# Reshaping a minibinder against a Roseateles STAS/SEC14 domain protein

The target, a STAS/SEC14 domain-containing protein from Roseateles: MTSAWNQHGHFRLTWRGEVLVLCLEGTWNEVAAQRLREEGGRLARAHAGRPWGLLSDTAAWEGATPEALDGIWAFFEDALAHGLVAAATVIPDSFQALIIRPMAARAAAMTNFHGCASVAEAEAWLRSRGLSFGSA

The starting 90-residue minibinder: SDPELRFSLFVARDAVEQARAAEQMIRDLERSTEGDPRARREEIRRVRRFLRRQVRRLRRYLRLIRRRYPGDPEAERVLALAARVLARHS

Co-folded model of the target and the binder:
């Protein structure tokens, strides 16, 4: 039996049309990040390689260990390899964990990326990139 | 060592660091006379809300550390660092 430790950090993943909505909560360890890679990867592959967007809501996110950050980044790289064409991140306020800014800068260098203050702004921006949130 | 202890100590240290950074940002904003005063007051309110979240997070993890790892030398060092922050935000 391999020893495993508890998952710290939580998330919800929901498709809304062509946008995968990811809500991050709490302080993450690598177990949470691995779960994100597994579930997010499955959802991305089920989208059959069609272009899609990511809306990440970090309002309840409290941070991550270095290992968890590596895993979250690996999820983002997997997403880019499987049809991700635009990403918007809701960043909770003007005081930011140092971690979010470097990751946001890296993401902006690799894809259409938008950091913003609200879910409504993230949705509007993703629509402006040609992504639909609805069943129409 | 125990990965649950290592994680709890990481979170407690992070909460101390974030609280100290928030305290400094509030001091800087309170001393500033530049820009729109209304925007500055709103920013201070947002940083104070963030600071309160970090203090609650710190209290949560310190209770866990005290209960699960009494007497651990690394835990005692983190508790000492935390005590100074908590004294300011009783």
């Amino acid at each position: 039996m391999t020893s495993a430790w508890n998952q710290h950090g939580h998330f919800r993943l929901t498709w809304r049309g062509e946008v995968l909505v990811l809500c991050l909560e709490g302080t993450w360890n690598e177990v949470a990040a691995q779960r994100l890679r597994e579930e997010g990867g499955r959802l991305a592959r089920a989208h059959a390689g069609r272009p899609w967007g990511l809306l990440s809501d970090t309002a309840a996110w409290e941070g991550a260990t270095p290992e968890a950050l590596d895993g979250i980044w690996a999820f983002f790289e997997d997403a880019l390899a499987h049809g991700l064409v635009a990403a918007a991140t809701v960043i909770p306020d003007s005081f930011q964990a140092l971690i979010i800014r470097p990751m946001a800068a890296r993401a902006a260098a690799m894809t259409n990326f938008h950091g913003c203050a609200s879910v409504a702004e993230a949705e509007a921006w993703l629509r402006s990139r040609g992504l639909s949130f609805g069943s129409a | 060592s125990d990965p649950e202890l290592r994680f709890s100590l990481f979170v407690a240290r992070d909460a101390v660091e974030q609280a100290r950074a928030a305290e400094q940002m509030i001091r800087d904003l309170e001393r500033s006379t530049e820009g729109d005063p209304r925007a500055r007051r709103e920013e201070i309110r947002r940083v104070r809300r963030f600071l309160r979240r970090q203090v609650r997070r710190l209290r949560r993890y310190l209770r866990l550390i005290r209960r699960r790892y009494p007497g651990d030398p690394e835990a005692e060092r983190v508790l000492a660092l935390a005590a100074r922050v908590l004294a300011r935000h009783s």

Binder helix 1 lies along the target's loop residues Trp5, Asn6, His8, Thr27 to Asn29, Ala64 and Thr65, reaching helical Pro66 and Phe95. Helix 2 meets target Thr27, Glu62 and Asp93 to Phe95. Nothing here is measured: structures and binding effects alike come from computation. Each candidate is built from, and compared with, the best design so far, the incumbent.

## F7Q/Q18F/R46K/R60Q

Predicted affinity falls sharply with F7Q/Q18F/R46K/R60Q, and the candidate has no reliable pose. In the incumbent, binder Phe7 nestles among target Trp5, His8, Thr27, Trp28, Asn29 and Thr65, while Arg60 pairs with target Glu62. Losing the ring is a plausible cause, though the replacements cannot be separated.

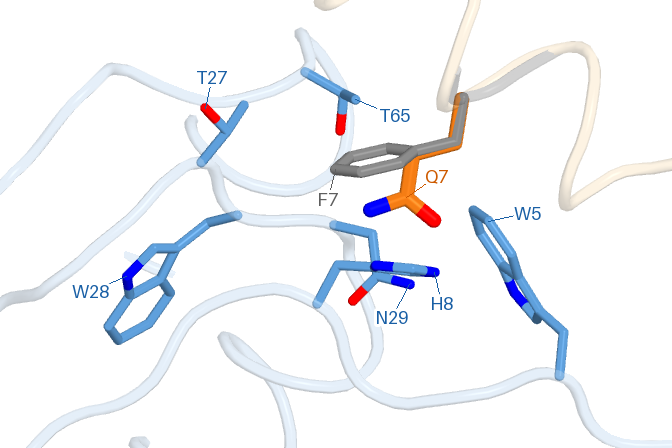
F7Q overlaid on the earlier pose near target Trp5, His8 and Thr27, with the old side chain gray, the new orange and target residues blue. The close-ups each come from a single predicted structure, whose polar contacts are dashed; some don't hold up in repeat predictions, and the text doesn't count them.

## F50Y/R57W

F50Y/R57W is predicted to be severely damaging, leaving the binder's placement uncertain. On helix 2, Phe50 had rested against target Phe95, and Arg57 had bonded to target Thr27 and Glu62. Tryptophan cannot supply that salt bridge.

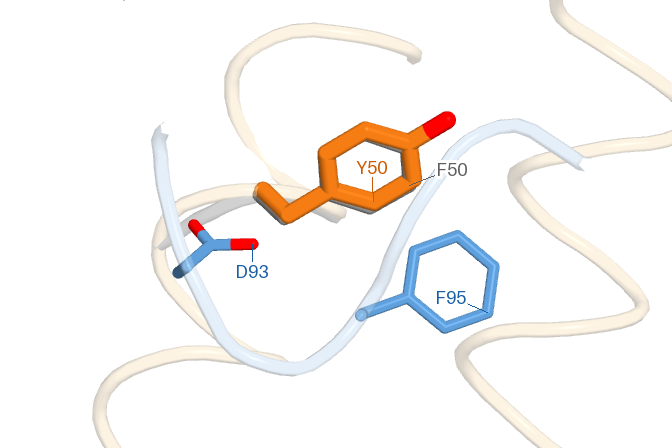
F50Y overlaid on the earlier pose, beside target Asp93 and Phe95.

## E4D/E43D

E4D/E43D is expected to reduce affinity greatly, with no dependable complex. Binder Glu4 had hydrogen-bonded to target His8 and the Asn6 backbone, and Glu43 to target Ser94. Aspartate keeps the charge but is one carbon shorter, so reach may matter at either position.

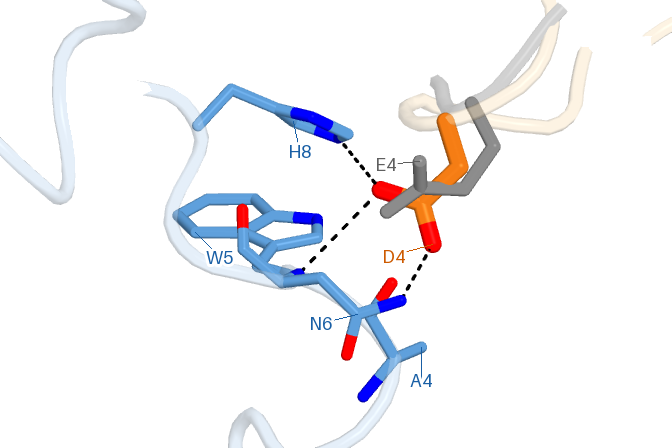
E4D with target Trp5, Asn6 and His8.

## F7N/D14K

F7N/D14K is predicted to impair binding heavily, and no convincing pose emerges. Binder Asp14 only grazed target Glu62, so suspicion falls mainly on position 7, where a small amide would cover little of the surface the ring occupied.

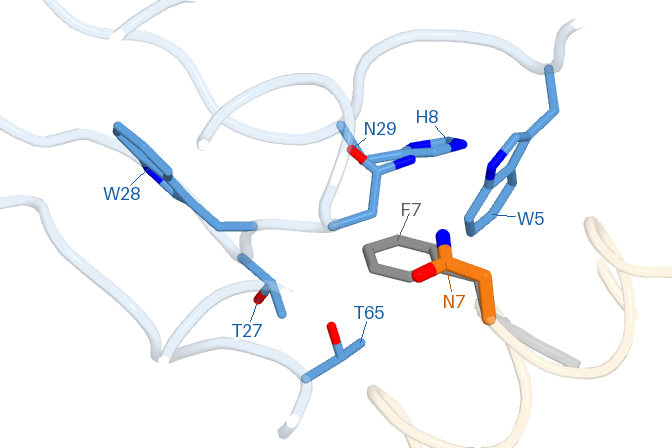
F7N overlaid on the earlier pose, among target Trp5, His8, Thr27 and Thr65.

## A15I/R46N

Predicted affinity rises with A15I/R46N, which becomes the incumbent. The contacts do not explain why. Neither new residue touches the target consistently, and binder Arg46's packing on target Asp93 is gone. The binder also loses Arg60's salt bridge to target Glu62 and Arg57's hydrogen bond to that residue's backbone.

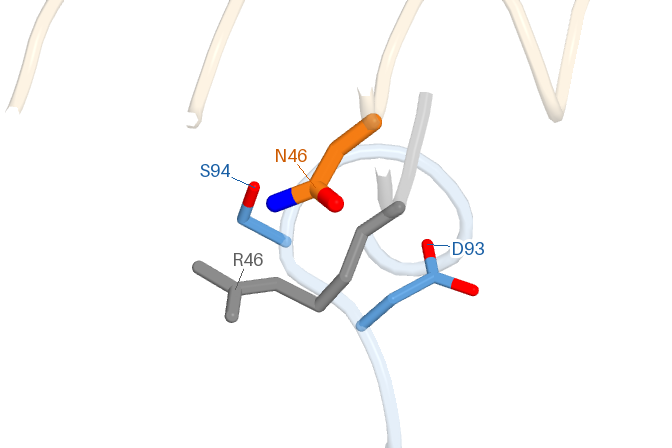
R46N near target Asp93 and Ser94.

## F7Y/D14Q/Q18K/M25R

F7Y/D14Q/Q18K/M25R is predicted to improve binding and is carried forward. On helix 1, Tyr7 keeps the ring's packing and adds a hydrogen bond to the target's Thr27 backbone. Lys18 trades contact with target Ile99 for a hydrogen bond to the Glu62 backbone, and binder Phe50 picks up Ile99. Gln14 makes only glancing contacts, while Arg25 lies against target Phe95 as methionine did. The new bonds may help, but no single replacement can take the credit.

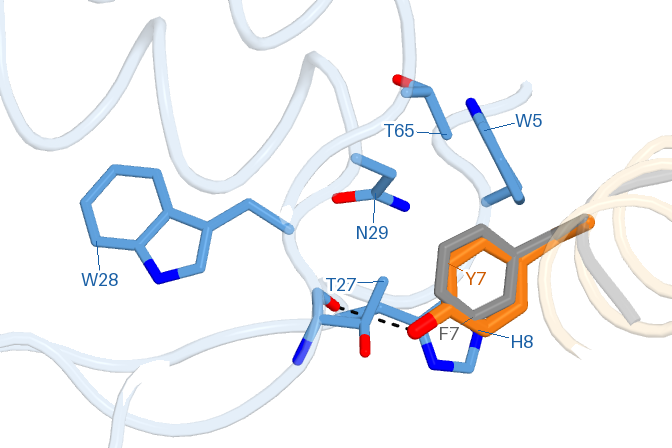
F7Y among target Trp5, His8, Thr27, Asn29 and Thr65.

## A21L/Q54N

A21L/Q54N is predicted to be tolerated, with no clear gain, so the incumbent stays. Before and after, binder position 21 merely brushes target Phe95, and position 54 target Glu62.

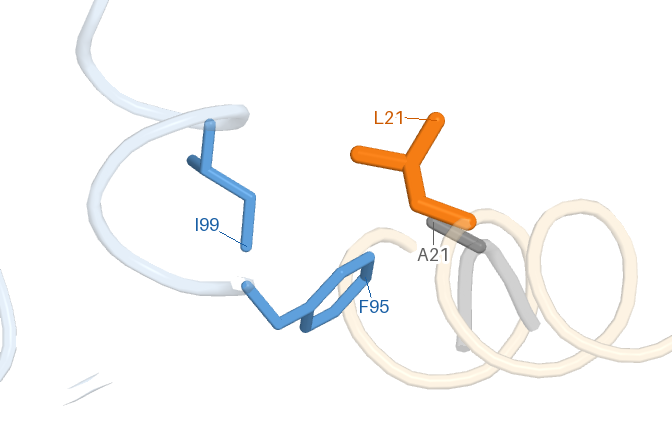
A21L near target Phe95 and Ile99.

## P3L/E4M/Y7L/A22F

With P3L/E4M/Y7L/A22F, predicted affinity falls steeply and the pose becomes unreliable. Binder Pro3 had leaned on target Trp5, and Ala22 on target Phe95. Methionine and leucine cannot make the side-chain hydrogen bonds of Glu4 and Tyr7, so greasiness alone seems a poor substitute.

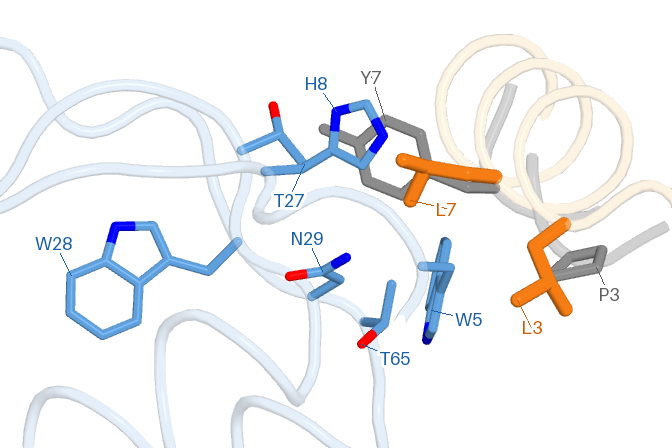
Y7L and P3L overlaid on the earlier pose, near target Trp5, His8 and Thr27.

## R20I/L64I

R20I/L64I leaves predicted affinity essentially unchanged and is not kept. Neither binder position holds a lasting contact with the target, with either side chain.

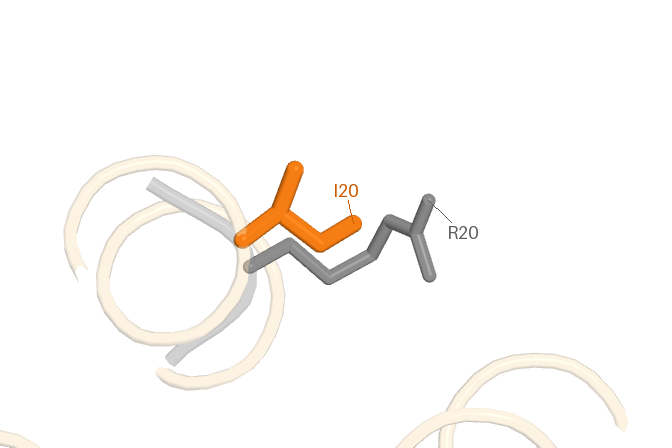
R20I, with no target residue close enough to draw.

## F10Y/E17L/N46R/L62A

F10Y/E17L/N46R/L62A is expected to reduce affinity. Binder Tyr10 preserves packing on target Ala64, Thr65 and Pro66 and adds a hydrogen bond to the Ala64 backbone, while Lys18 gains a salt bridge to target Glu62. However, Arg46 lacks the hydrogen bond that Asn46 makes to target Ser94 in the incumbent, and Phe50 leaves target Ile99. These losses may outweigh the gains; binder positions 17 and 62 stay off the interface.

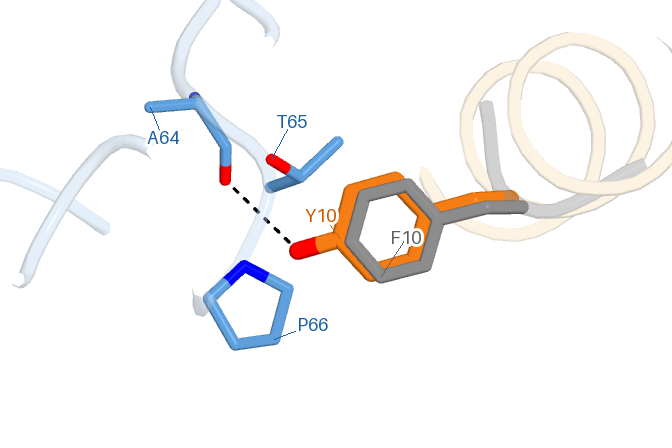
F10Y against target Ala64, Thr65 and Pro66.

## Y7H/F10Q/K18R/R57I

Y7H/F10Q/K18R/R57I is predicted to be highly damaging, with no trustworthy pose. The binder gives up both large rings on helix 1, along with the Arg57 charge that paired with target Glu62. Histidine, though aromatic, may be too small and polar for position 7.

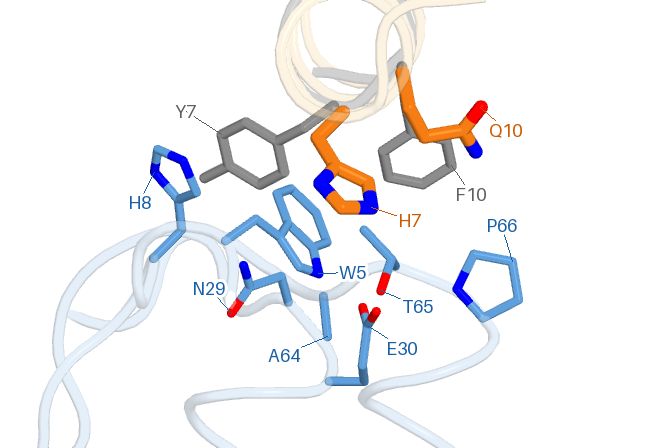
Y7H and F10Q overlaid on the earlier pose, near target Trp5, His8, Thr65 and Pro66.

## P3A/E42D/N46A/R57D

A large drop in predicted affinity follows P3A/E42D/N46A/R57D, and the binder cannot be placed with confidence. Asp57 would bring a negative charge toward target Glu62, probably turning attraction into repulsion. Ala46 also has no side-chain group to bond with target Ser94.

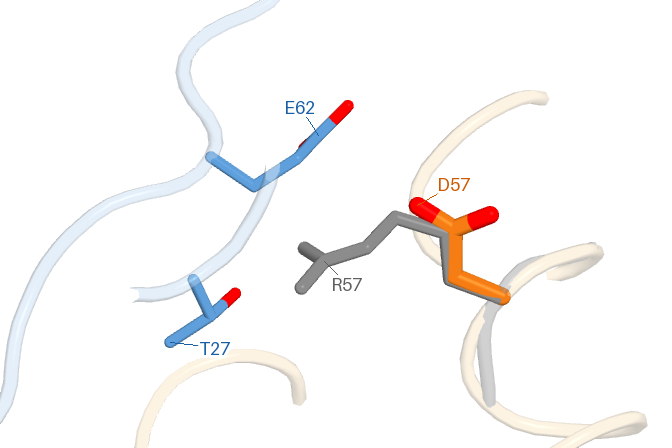
R57D overlaid on the earlier pose, beside target Thr27 and Glu62.

## P3R/V11A/N46I/Q54R

P3R/V11A/N46I/Q54R is predicted to impair binding severely. Binder Arg3 and Ala11 still touch target Trp5 and Thr27 respectively, and Arg54 even gains a salt bridge to target Glu62. But Ile46 loses the Ser94 bond, and binder Tyr7, Phe10 and Phe50 part from target Thr65, Pro66 and Ile99 respectively. An extra ion pair apparently cannot offset looser packing.

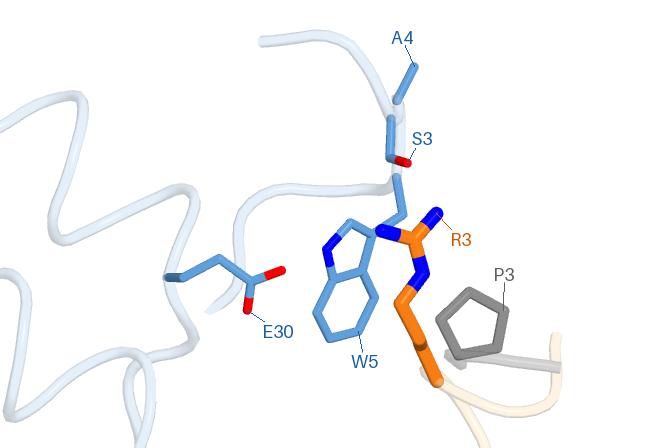
P3R near target Trp5 and Glu30.

## P3V/E4Q/A22L/V47L

P3V/E4Q/A22L/V47L is expected to reduce affinity drastically, and no firm pose results. Gln4 keeps glutamate's length but removes the charge beside target Asn6 and His8. Binder Ala22 and Val47 already touch target Phe95, so leucines may crowd it.

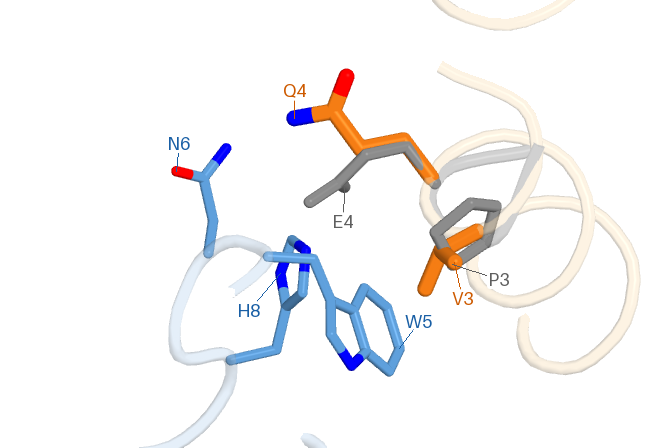
E4Q and P3V overlaid on the earlier pose, near target Trp5, Asn6 and His8.

## Q14N/R20V/F50Q/L62A

Predicted affinity falls with Q14N/R20V/F50Q/L62A. Binder Gln50 touches target Asp93 and Phe95 but misses Ile99. Binder Arg25 and Val47 release Phe95, and Asn46 loses Ser94. New contacts from binder Lys18 to Phe95 and Gln54 to Glu62 seem insufficient to repay the weakened hydrophobic cluster. The other replaced positions touch little or nothing.

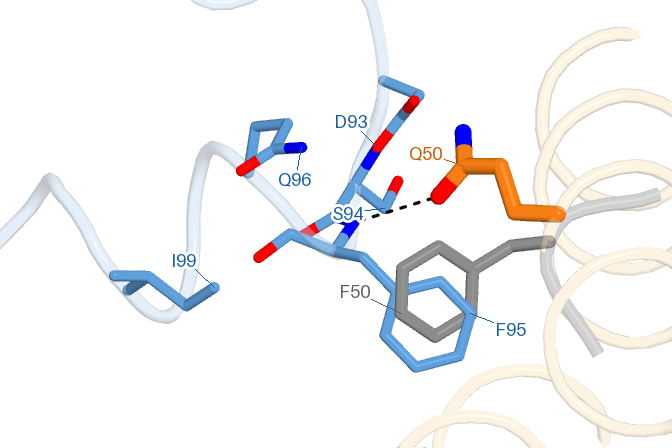
F50Q near target Asp93, Phe95 and Ile99.

## N46I/F50Y/R53H/R57K

N46I/F50Y/R53H/R57K is predicted to impair binding. Binder Lys57 retains the salt bridge to target Glu62 but not arginine's hydrogen bond to Thr27. His53 exchanges a salt bridge with target Asp93 for a hydrogen bond to Glu62. Tyr50 keeps target Phe95 without Ile99, and binder positions 43 and 46 both lose Ser94. Any of these losses could contribute.

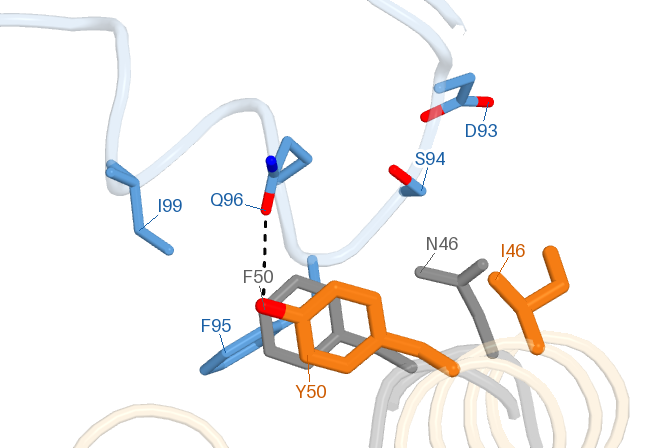
F50Y and N46I near target Ser94, Phe95 and Ile99.

## The final design

The best design combines A15I/R46N with F7Y/D14Q/Q18K/M25R. It has a confidently modelled interface and is predicted to bind far better than the start.

Its sequence: SDPELRYSLFVARQIVEKARAAEQRIRDLERSTEGDPRARREEIRNVRRFLRRQVRRLRRYLRLIRRRYPGDPEAERVLALAARVLARHS

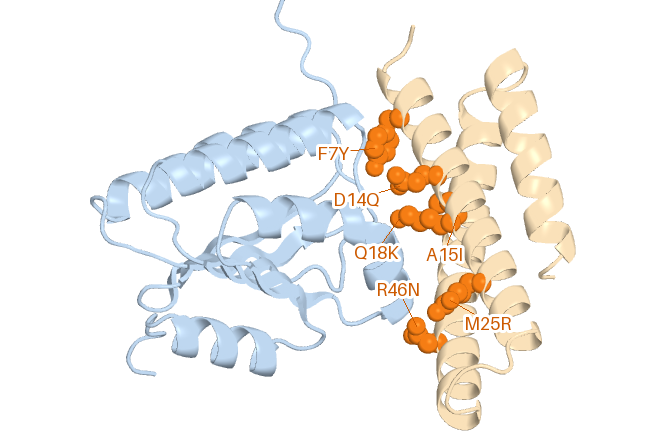
The final complex, with the target pale blue, the binder pale orange and side chains that differ from the start as orange spheres.

## What the target wants

Because replacements came in groups, these preferences are inferences. On helix 1, the predictions favor a large aromatic ring at position 7, with tyrosine also bonding to the target's Thr27 backbone. They favor Phe10 over target Ala64 to Pro66, Glu4 beside Asn6 and His8, Pro3 on Trp5, and Lys18 reaching the Glu62 backbone.

On helix 2, they favor Arg57 spanning target Thr27 and Glu62, Arg53 paired with Asp93, and the polar Glu43 and Asn46 at Ser94. Binder Phe50 covers target Phe95 and Ile99, with compact Ala22 and Val47 and the long Arg25 also flanking Phe95.

The predictions disfavor smaller side chains at position 7, a shortened or neutral residue at 4, loss of the positive charge at 57, and new polar bonds gained at the expense of ring packing.